# Editing a minibinder against a bacterial DUF5615 protein

The target was a bacterial DUF5615 domain-containing protein, possibly a single domain of it. Its binding site consisted mainly of strands and adjoining loops, with a smaller contribution from helices.

Target sequence: MDEEVILSHLEALAHSLGIKVRYEDLAGETAFSAGGLCRIKNQQVIIVNERAPVREKTRTLAKALSRFDLNQVYIRPALRDFLEEEREAEV

Starting minibinder, 67 residues: NPPADIFLPEPISEELAREIAARVKRERGITIVYDPEEVSFIVYSDEPPYRAAARALAEVNEVLAEQ

All structures and binding effects described here were computed rather than measured.

In the starting model, the binder's first strand made backbone hydrogen bonds with target Leu37 and Arg39, while its second helix lay across target Gly35, Gly36, Ile40 and Ile47. Each variant was compared with its parent, the best design up to that point.

## 1. Ala54→Lys

Ala54→Lys, in the binder's second helix, was favored by the calculation. Alanine had rested against target Ile47; lysine instead reached target Leu26 and formed a salt bridge with Glu24. Binder Tyr50 also traded its contact with target Val45 for Ile47 and a hydrogen bond to Glu24.

A long, positive side chain probably suited this spot because it could lie along a leucine while pairing with an acid. The edit was carried forward.

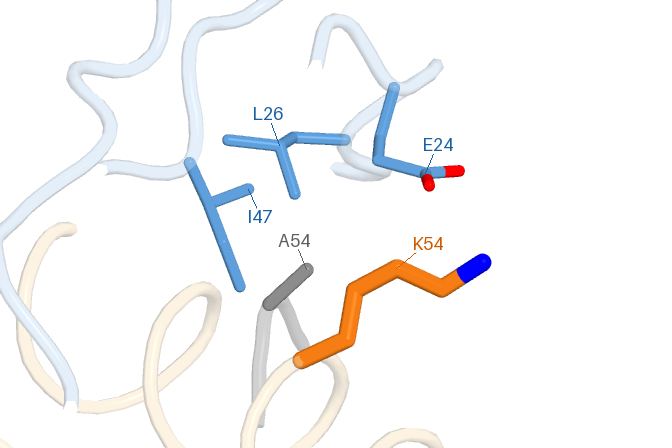
Ala54→Lys near target Glu24, Leu26 and Ile47, with the old side chain gray, the new one orange and target residues blue. Here and below, any dashes link polar atoms that lie close in one sampled model; the text follows the consensus of the predictions, so the two can differ.

## 2. Pro9→Ala, Ile42→Glu and Glu59→Leu

The predicted effect of Pro9→Ala, Ile42→Glu and Glu59→Leu was positive. Binder loop position 9 went from grazing target Lys63 to grazing Glu90. Positions 42, in the third strand, and 59, in the second helix, had no lasting target contact before or after.

Elsewhere, binder Ala4 met target Ile40 and the backbone of binder Ala58 hydrogen-bonded to target Ser33, while binder Glu62 left target Glu29. The binder may have settled differently, but no single edit could be credited. All three entered the new parent.

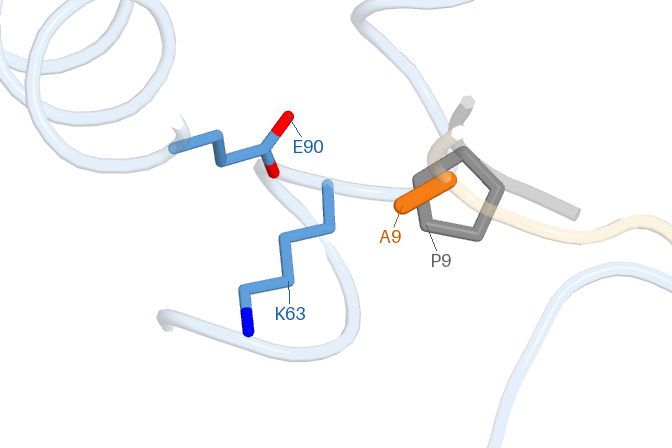
Pro9→Ala with target Lys63 and Glu90.

## 3. Asp5→Glu

Asp5→Glu, in the first strand, left the prediction essentially unchanged. Both acids lay against target Arg39, formed a salt bridge with it and kept the backbone hydrogen bond. The extra methylene added no evident interaction, and the parent was retained.

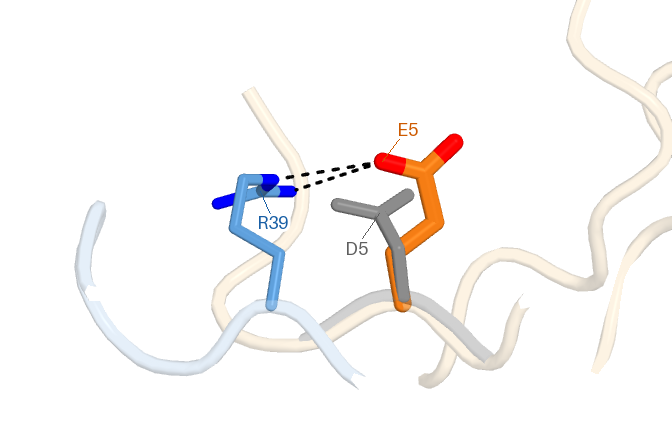
Asp5→Glu beside target Arg39.

## 4. Leu57→Tyr

The calculation disfavored Leu57→Tyr, in the second helix. Leucine had covered target Gly35, Gly36 and Ile47. Tyrosine kept the glycines and hydrogen-bonded to the backbone of target Leu37, but gave up Ile47. Binder Ala4 and Ala53 also lost target Ile40, and binder Ala58 lost its bond to target Ser33.

Glycines allow a helix to approach closely, so the larger ring may have disturbed a snug fit at a cost that one new hydrogen bond could not repay.

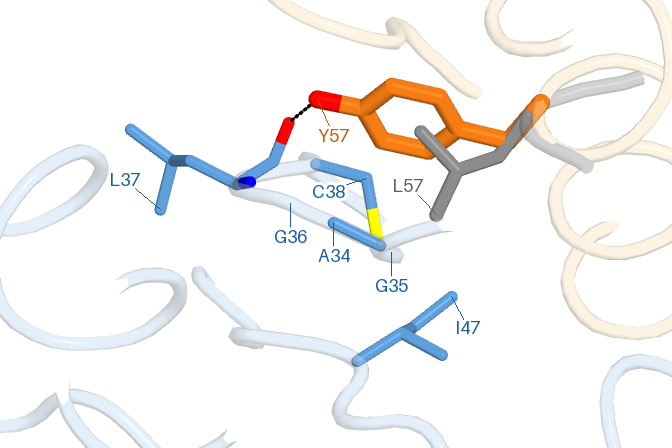
Leu57→Tyr with target Ala34 through Cys38 and Ile47.

## 5. Pro3→Trp, Leu57→Tyr and Ala58→Tyr

Together, Pro3→Trp, Leu57→Tyr and Ala58→Tyr had a strongly negative predicted effect. Binder loop residue Pro3 had shared a backbone hydrogen bond with target Lys41, which tryptophan only brushed. Tyr57 again exchanged target Ile47 for Leu37, also reaching Cys38, and Tyr58 met target Leu26 but lacked the bond to Ser33.

Binder Ala4 and Ala53 left target Ile40, and binder Glu10 approached the like-charged target Glu90. Three large rings plausibly displaced the binder, although their shares of the loss were unresolved.

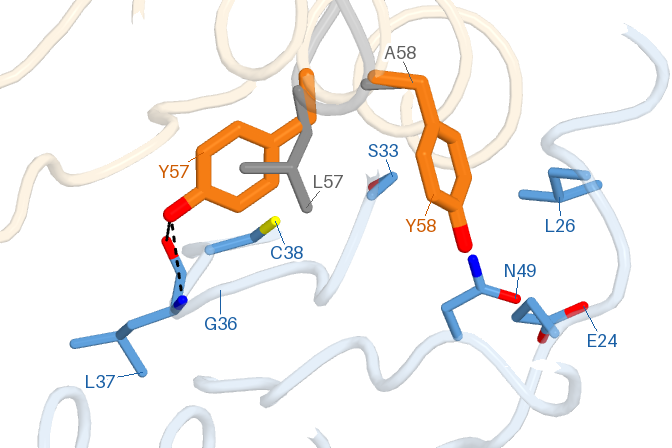
Leu57→Tyr and Ala58→Tyr near target Leu26, Ser33, Gly36, Leu37 and Cys38.

## 6. Val39→His

Val39→His, in the binder's third strand, was neutral in the calculation. Either side chain merely grazed target Arg67. The hydrogen bond between binder Ala58 and target Ser33 disappeared, suggesting that it was dispensable on its own.

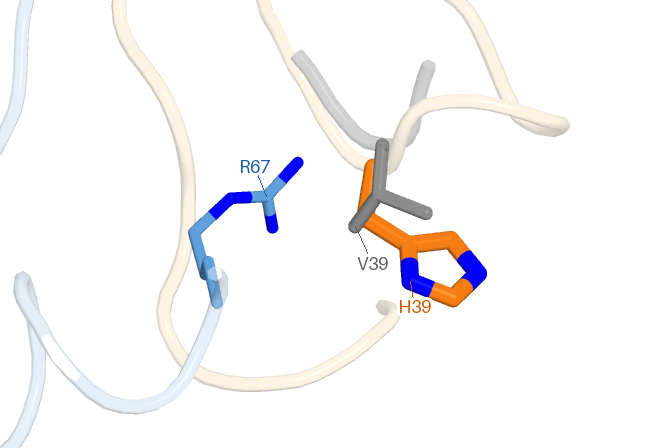
Val39→His beside target Arg67.

## 7. Arg28→Met

Arg28→Met, in the first helix, made little predicted difference. Arginine had leaned on target Glu29, whereas methionine found no lasting partner. Binder Ala58 picked up a contact with that glutamate, so the loss may have been either minor or offset.

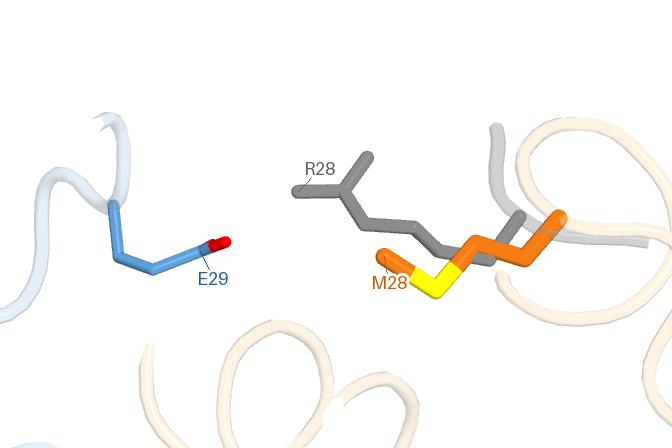
Arg28→Met with target Glu29.

## 8. Ala53→Tyr

Ala53→Tyr, in the second helix, was strongly disfavored by the calculation. Tyrosine preserved alanine's contact with target Ile40 and added Ile47. Along the same helix, however, binder Pro49 lost target Lys41, Leu57 lost target Gly36, and Ala58 lost its bond to target Ser33.

The small alanine probably let the helix sit close. A bigger residue could gain contact locally while unseating its neighbors.

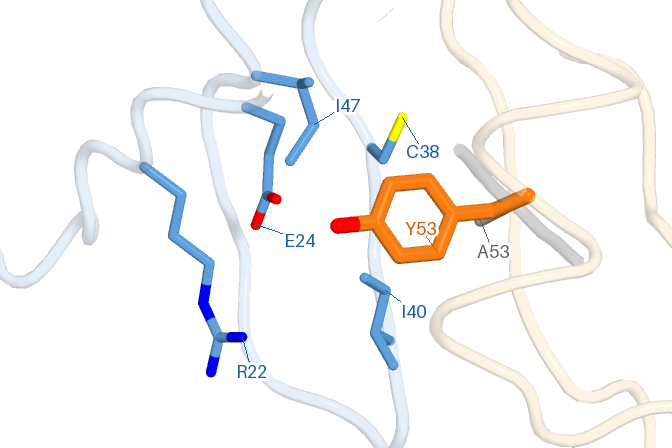
Ala53→Tyr with target Arg22, Glu24, Cys38, Ile40 and Ile47.

## 9. Val39→Gly

The calculation was indifferent to Val39→Gly. Contact with target Arg67 stayed marginal, and binder Glu10 neared target Glu90 without an evident penalty. Since histidine was also tolerated, this side chain seemed to contribute little to the interface.

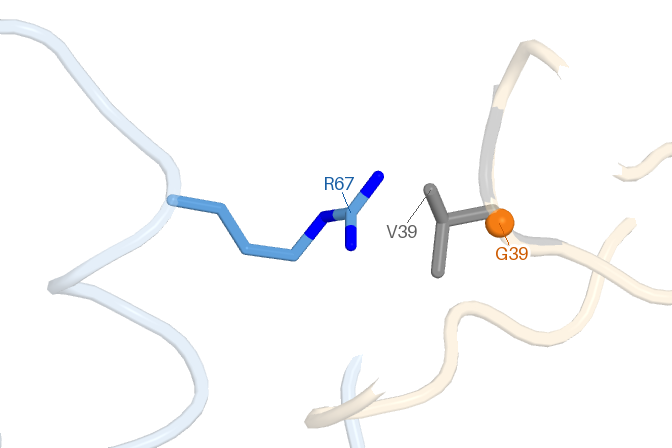
Val39→Gly beside target Arg67.

## 10. Ala4→Pro, Tyr44→Asp and Asn61→Gln

Combining Ala4→Pro, Tyr44→Asp and Asn61→Gln produced no clear predicted change. In the first strand, proline only skimmed target Arg39 and Ile40, and neighboring Pro3 lost its backbone bond to target Lys41. Position 44, in the third strand, remained without steady contact.

In the second helix, glutamine still touched target Ala34 but lacked asparagine's hydrogen bonds to the Ala34 and Gly35 backbone. The contacts did not explain why these losses were tolerated.

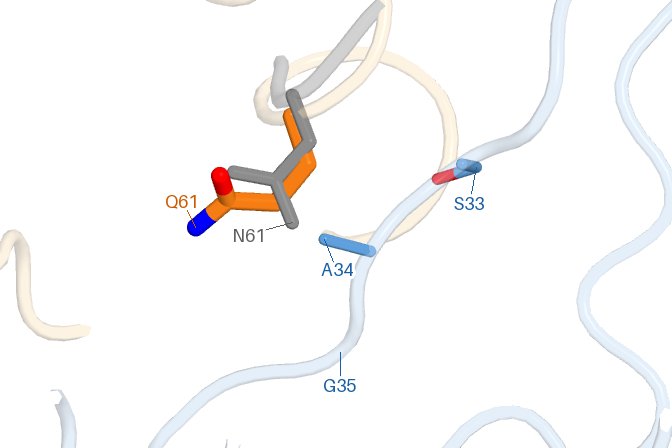
Asn61→Gln near target Ser33, Ala34 and Gly35.

## 11. Asp5→Ser, Glu14→Leu and Glu62→Arg

The predicted effect of Asp5→Ser, Glu14→Leu and Glu62→Arg was neutral. Serine replaced the salt bridge to target Arg39 with a hydrogen bond and preserved the backbone pairing. Position 14, in the first helix, made no steady contact either way.

Position 62, in the second helix, exchanged contact with target Thr30 for a salt bridge with Glu29. Binder Ala58 shifted from target Ser33 to Glu29, and binder Asn61 lost target Ala34. Gains and losses may have canceled.

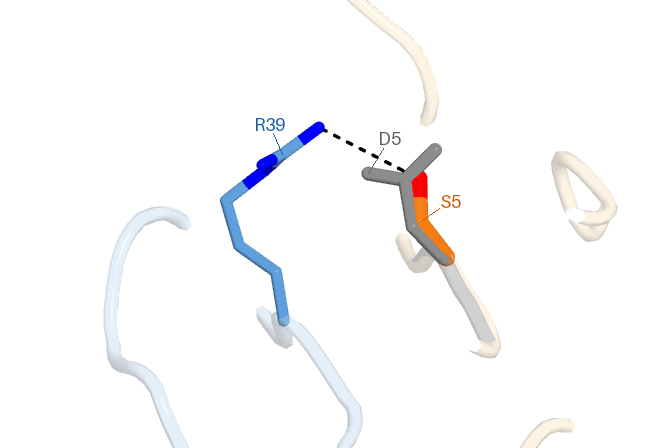
Asp5→Ser beside target Arg39.

## 12. Ala9→His, Pro49→Trp and Asn61→Trp

The calculation strongly disfavored Ala9→His, Pro49→Trp and Asn61→Trp. Histidine settled against target Lys63, and Trp49 kept proline's contact with target Lys41. Trp61 lost asparagine's hydrogen bonds and only brushed target Ser33 through Gly36. Binder Leu57 moved from target Gly36 to Cys38, while binder Tyr50 gained a hydrogen bond to target Arg22.

Because variant 10 had tolerated losing the Asn61 bonds, added bulk was a likelier explanation, though no edit was isolated.

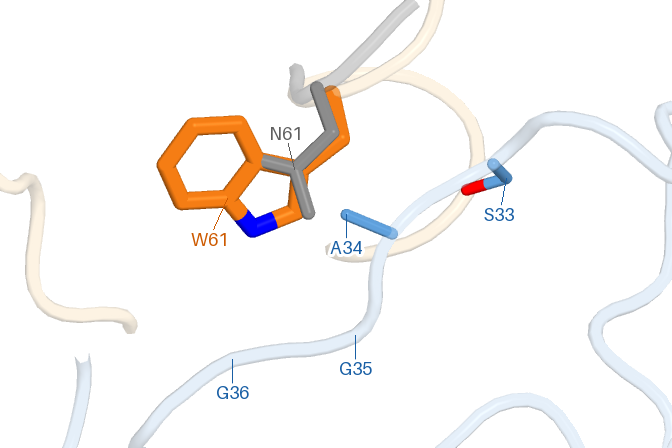
Asn61→Trp with target Ser33, Ala34, Gly35 and Gly36.

## 13. Ile6→Val, Phe7→Trp and Ala58→Asn

Ile6→Val, Phe7→Trp and Ala58→Asn had a negative predicted effect. In the first strand, valine lay against target Cys38, and tryptophan retained phenylalanine's partners, target Leu37, Cys38, Arg39 and Arg67. Asn58 hydrogen-bonded to target Ser33, as the alanine backbone had.

Binder Pro2 gained a backbone bond to target Arg39, but Ala53 lost target Ile40 and Asn61 lost target Ala34. The cost may have come from a shift of the second helix.

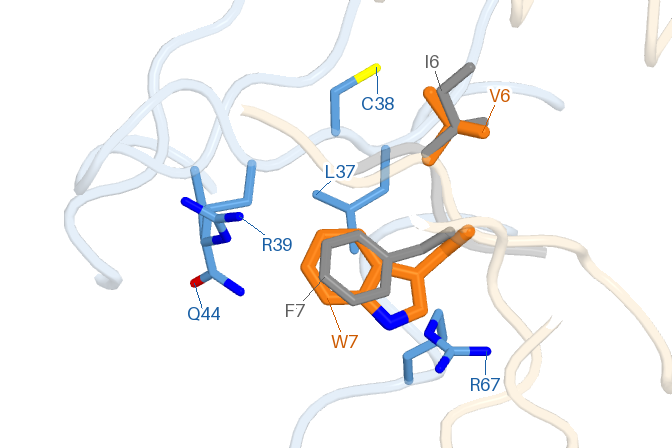
Phe7→Trp and Ile6→Val near target Leu37, Cys38, Arg39 and Arg67.

## 14. Ile6→Val

Alone, Ile6→Val was neither favored nor disfavored by the calculation. Both branched side chains suit a strand, and both only grazed target Leu37 and Cys38. This pointed to Phe7→Trp, Ala58→Asn or the combination of edits as the source of the previous loss.

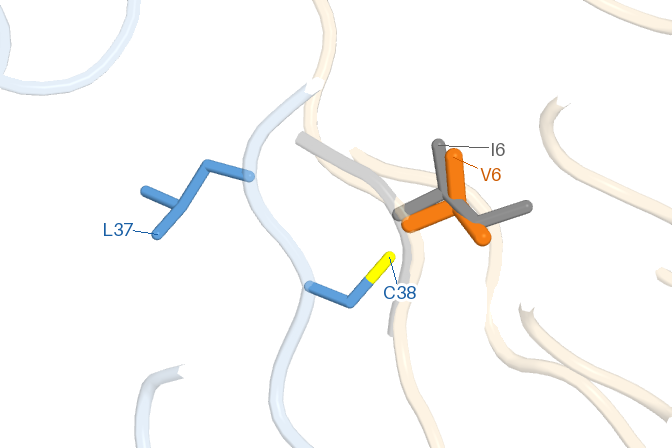
Ile6→Val beside target Leu37 and Cys38.

## 15. Asp5→Tyr

Asp5→Tyr left the prediction about where it was. Tyrosine gave up the salt bridge with target Arg39 but kept the packing and backbone hydrogen bond. Those shared features, also present with glutamate and serine, apparently mattered more than charge.

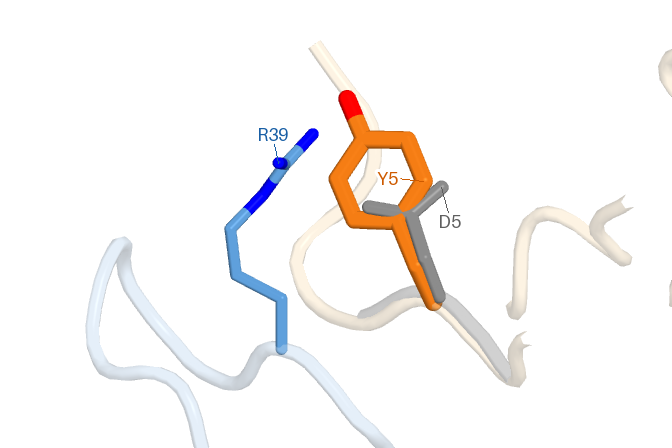
Asp5→Tyr with target Arg39.

## 16. Arg28→His, Tyr50→Phe and Glu62→Val

Arg28→His, Tyr50→Phe and Glu62→Val were jointly neutral in the calculation. His28 lost contact with target Glu29, and Val62 left target Thr30 to skim Ser33. Phe50 could not hydrogen-bond to target Glu24, yet still covered Glu24, Ile40 and Ile47 and added Arg22. The ring therefore seemed more important than its hydroxyl.

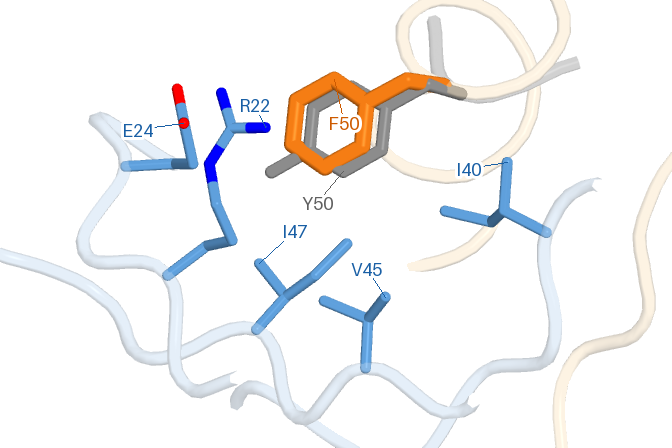
Tyr50→Phe near target Arg22, Glu24, Ile40, Val45 and Ile47.

## The final design and what the target wants

The best design was variant 2, carrying Pro9→Ala, Ile42→Glu, Ala54→Lys and Glu59→Leu. The calculation strongly favored it over the start, and its interface was predicted with confidence.

Final sequence: NPPADIFLAEPISEELAREIAARVKRERGITIVYDPEEVSFEVYSDEPPYRAAKRALALVNEVLAEQ

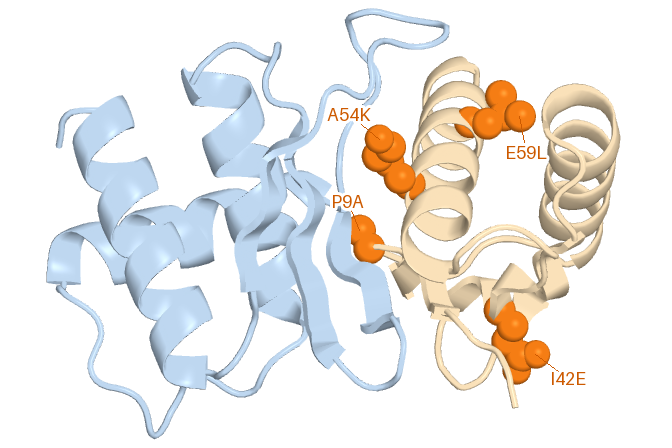
The final complex, with the target pale blue, the binder pale orange and side chains that differ from the start as orange spheres.

The predictions favored a binder whose backbone at positions 3, 5 and 7 paired with target Lys41, Arg39 and Leu37, with Phe7 lying against target Leu37 through Arg39 and Arg67. On the second helix, they favored an aromatic ring at 50 over target Ile40 and Ile47, a small residue at 53, lysine at 54 beside target Glu24, and leucine at 57 over the target's glycine pair. Binder positions 5, 6, 28, 39 and 62 accepted other side chains without clear gain.

The main thing to avoid was added bulk where that helix sat close to the target. Tyrosine at 53 or 57 was disfavored on its own, as were combinations that put large rings at 58 or at 49 and 61. In these models, a new contact was a poor trade when it disturbed the fit of the rest of the helix.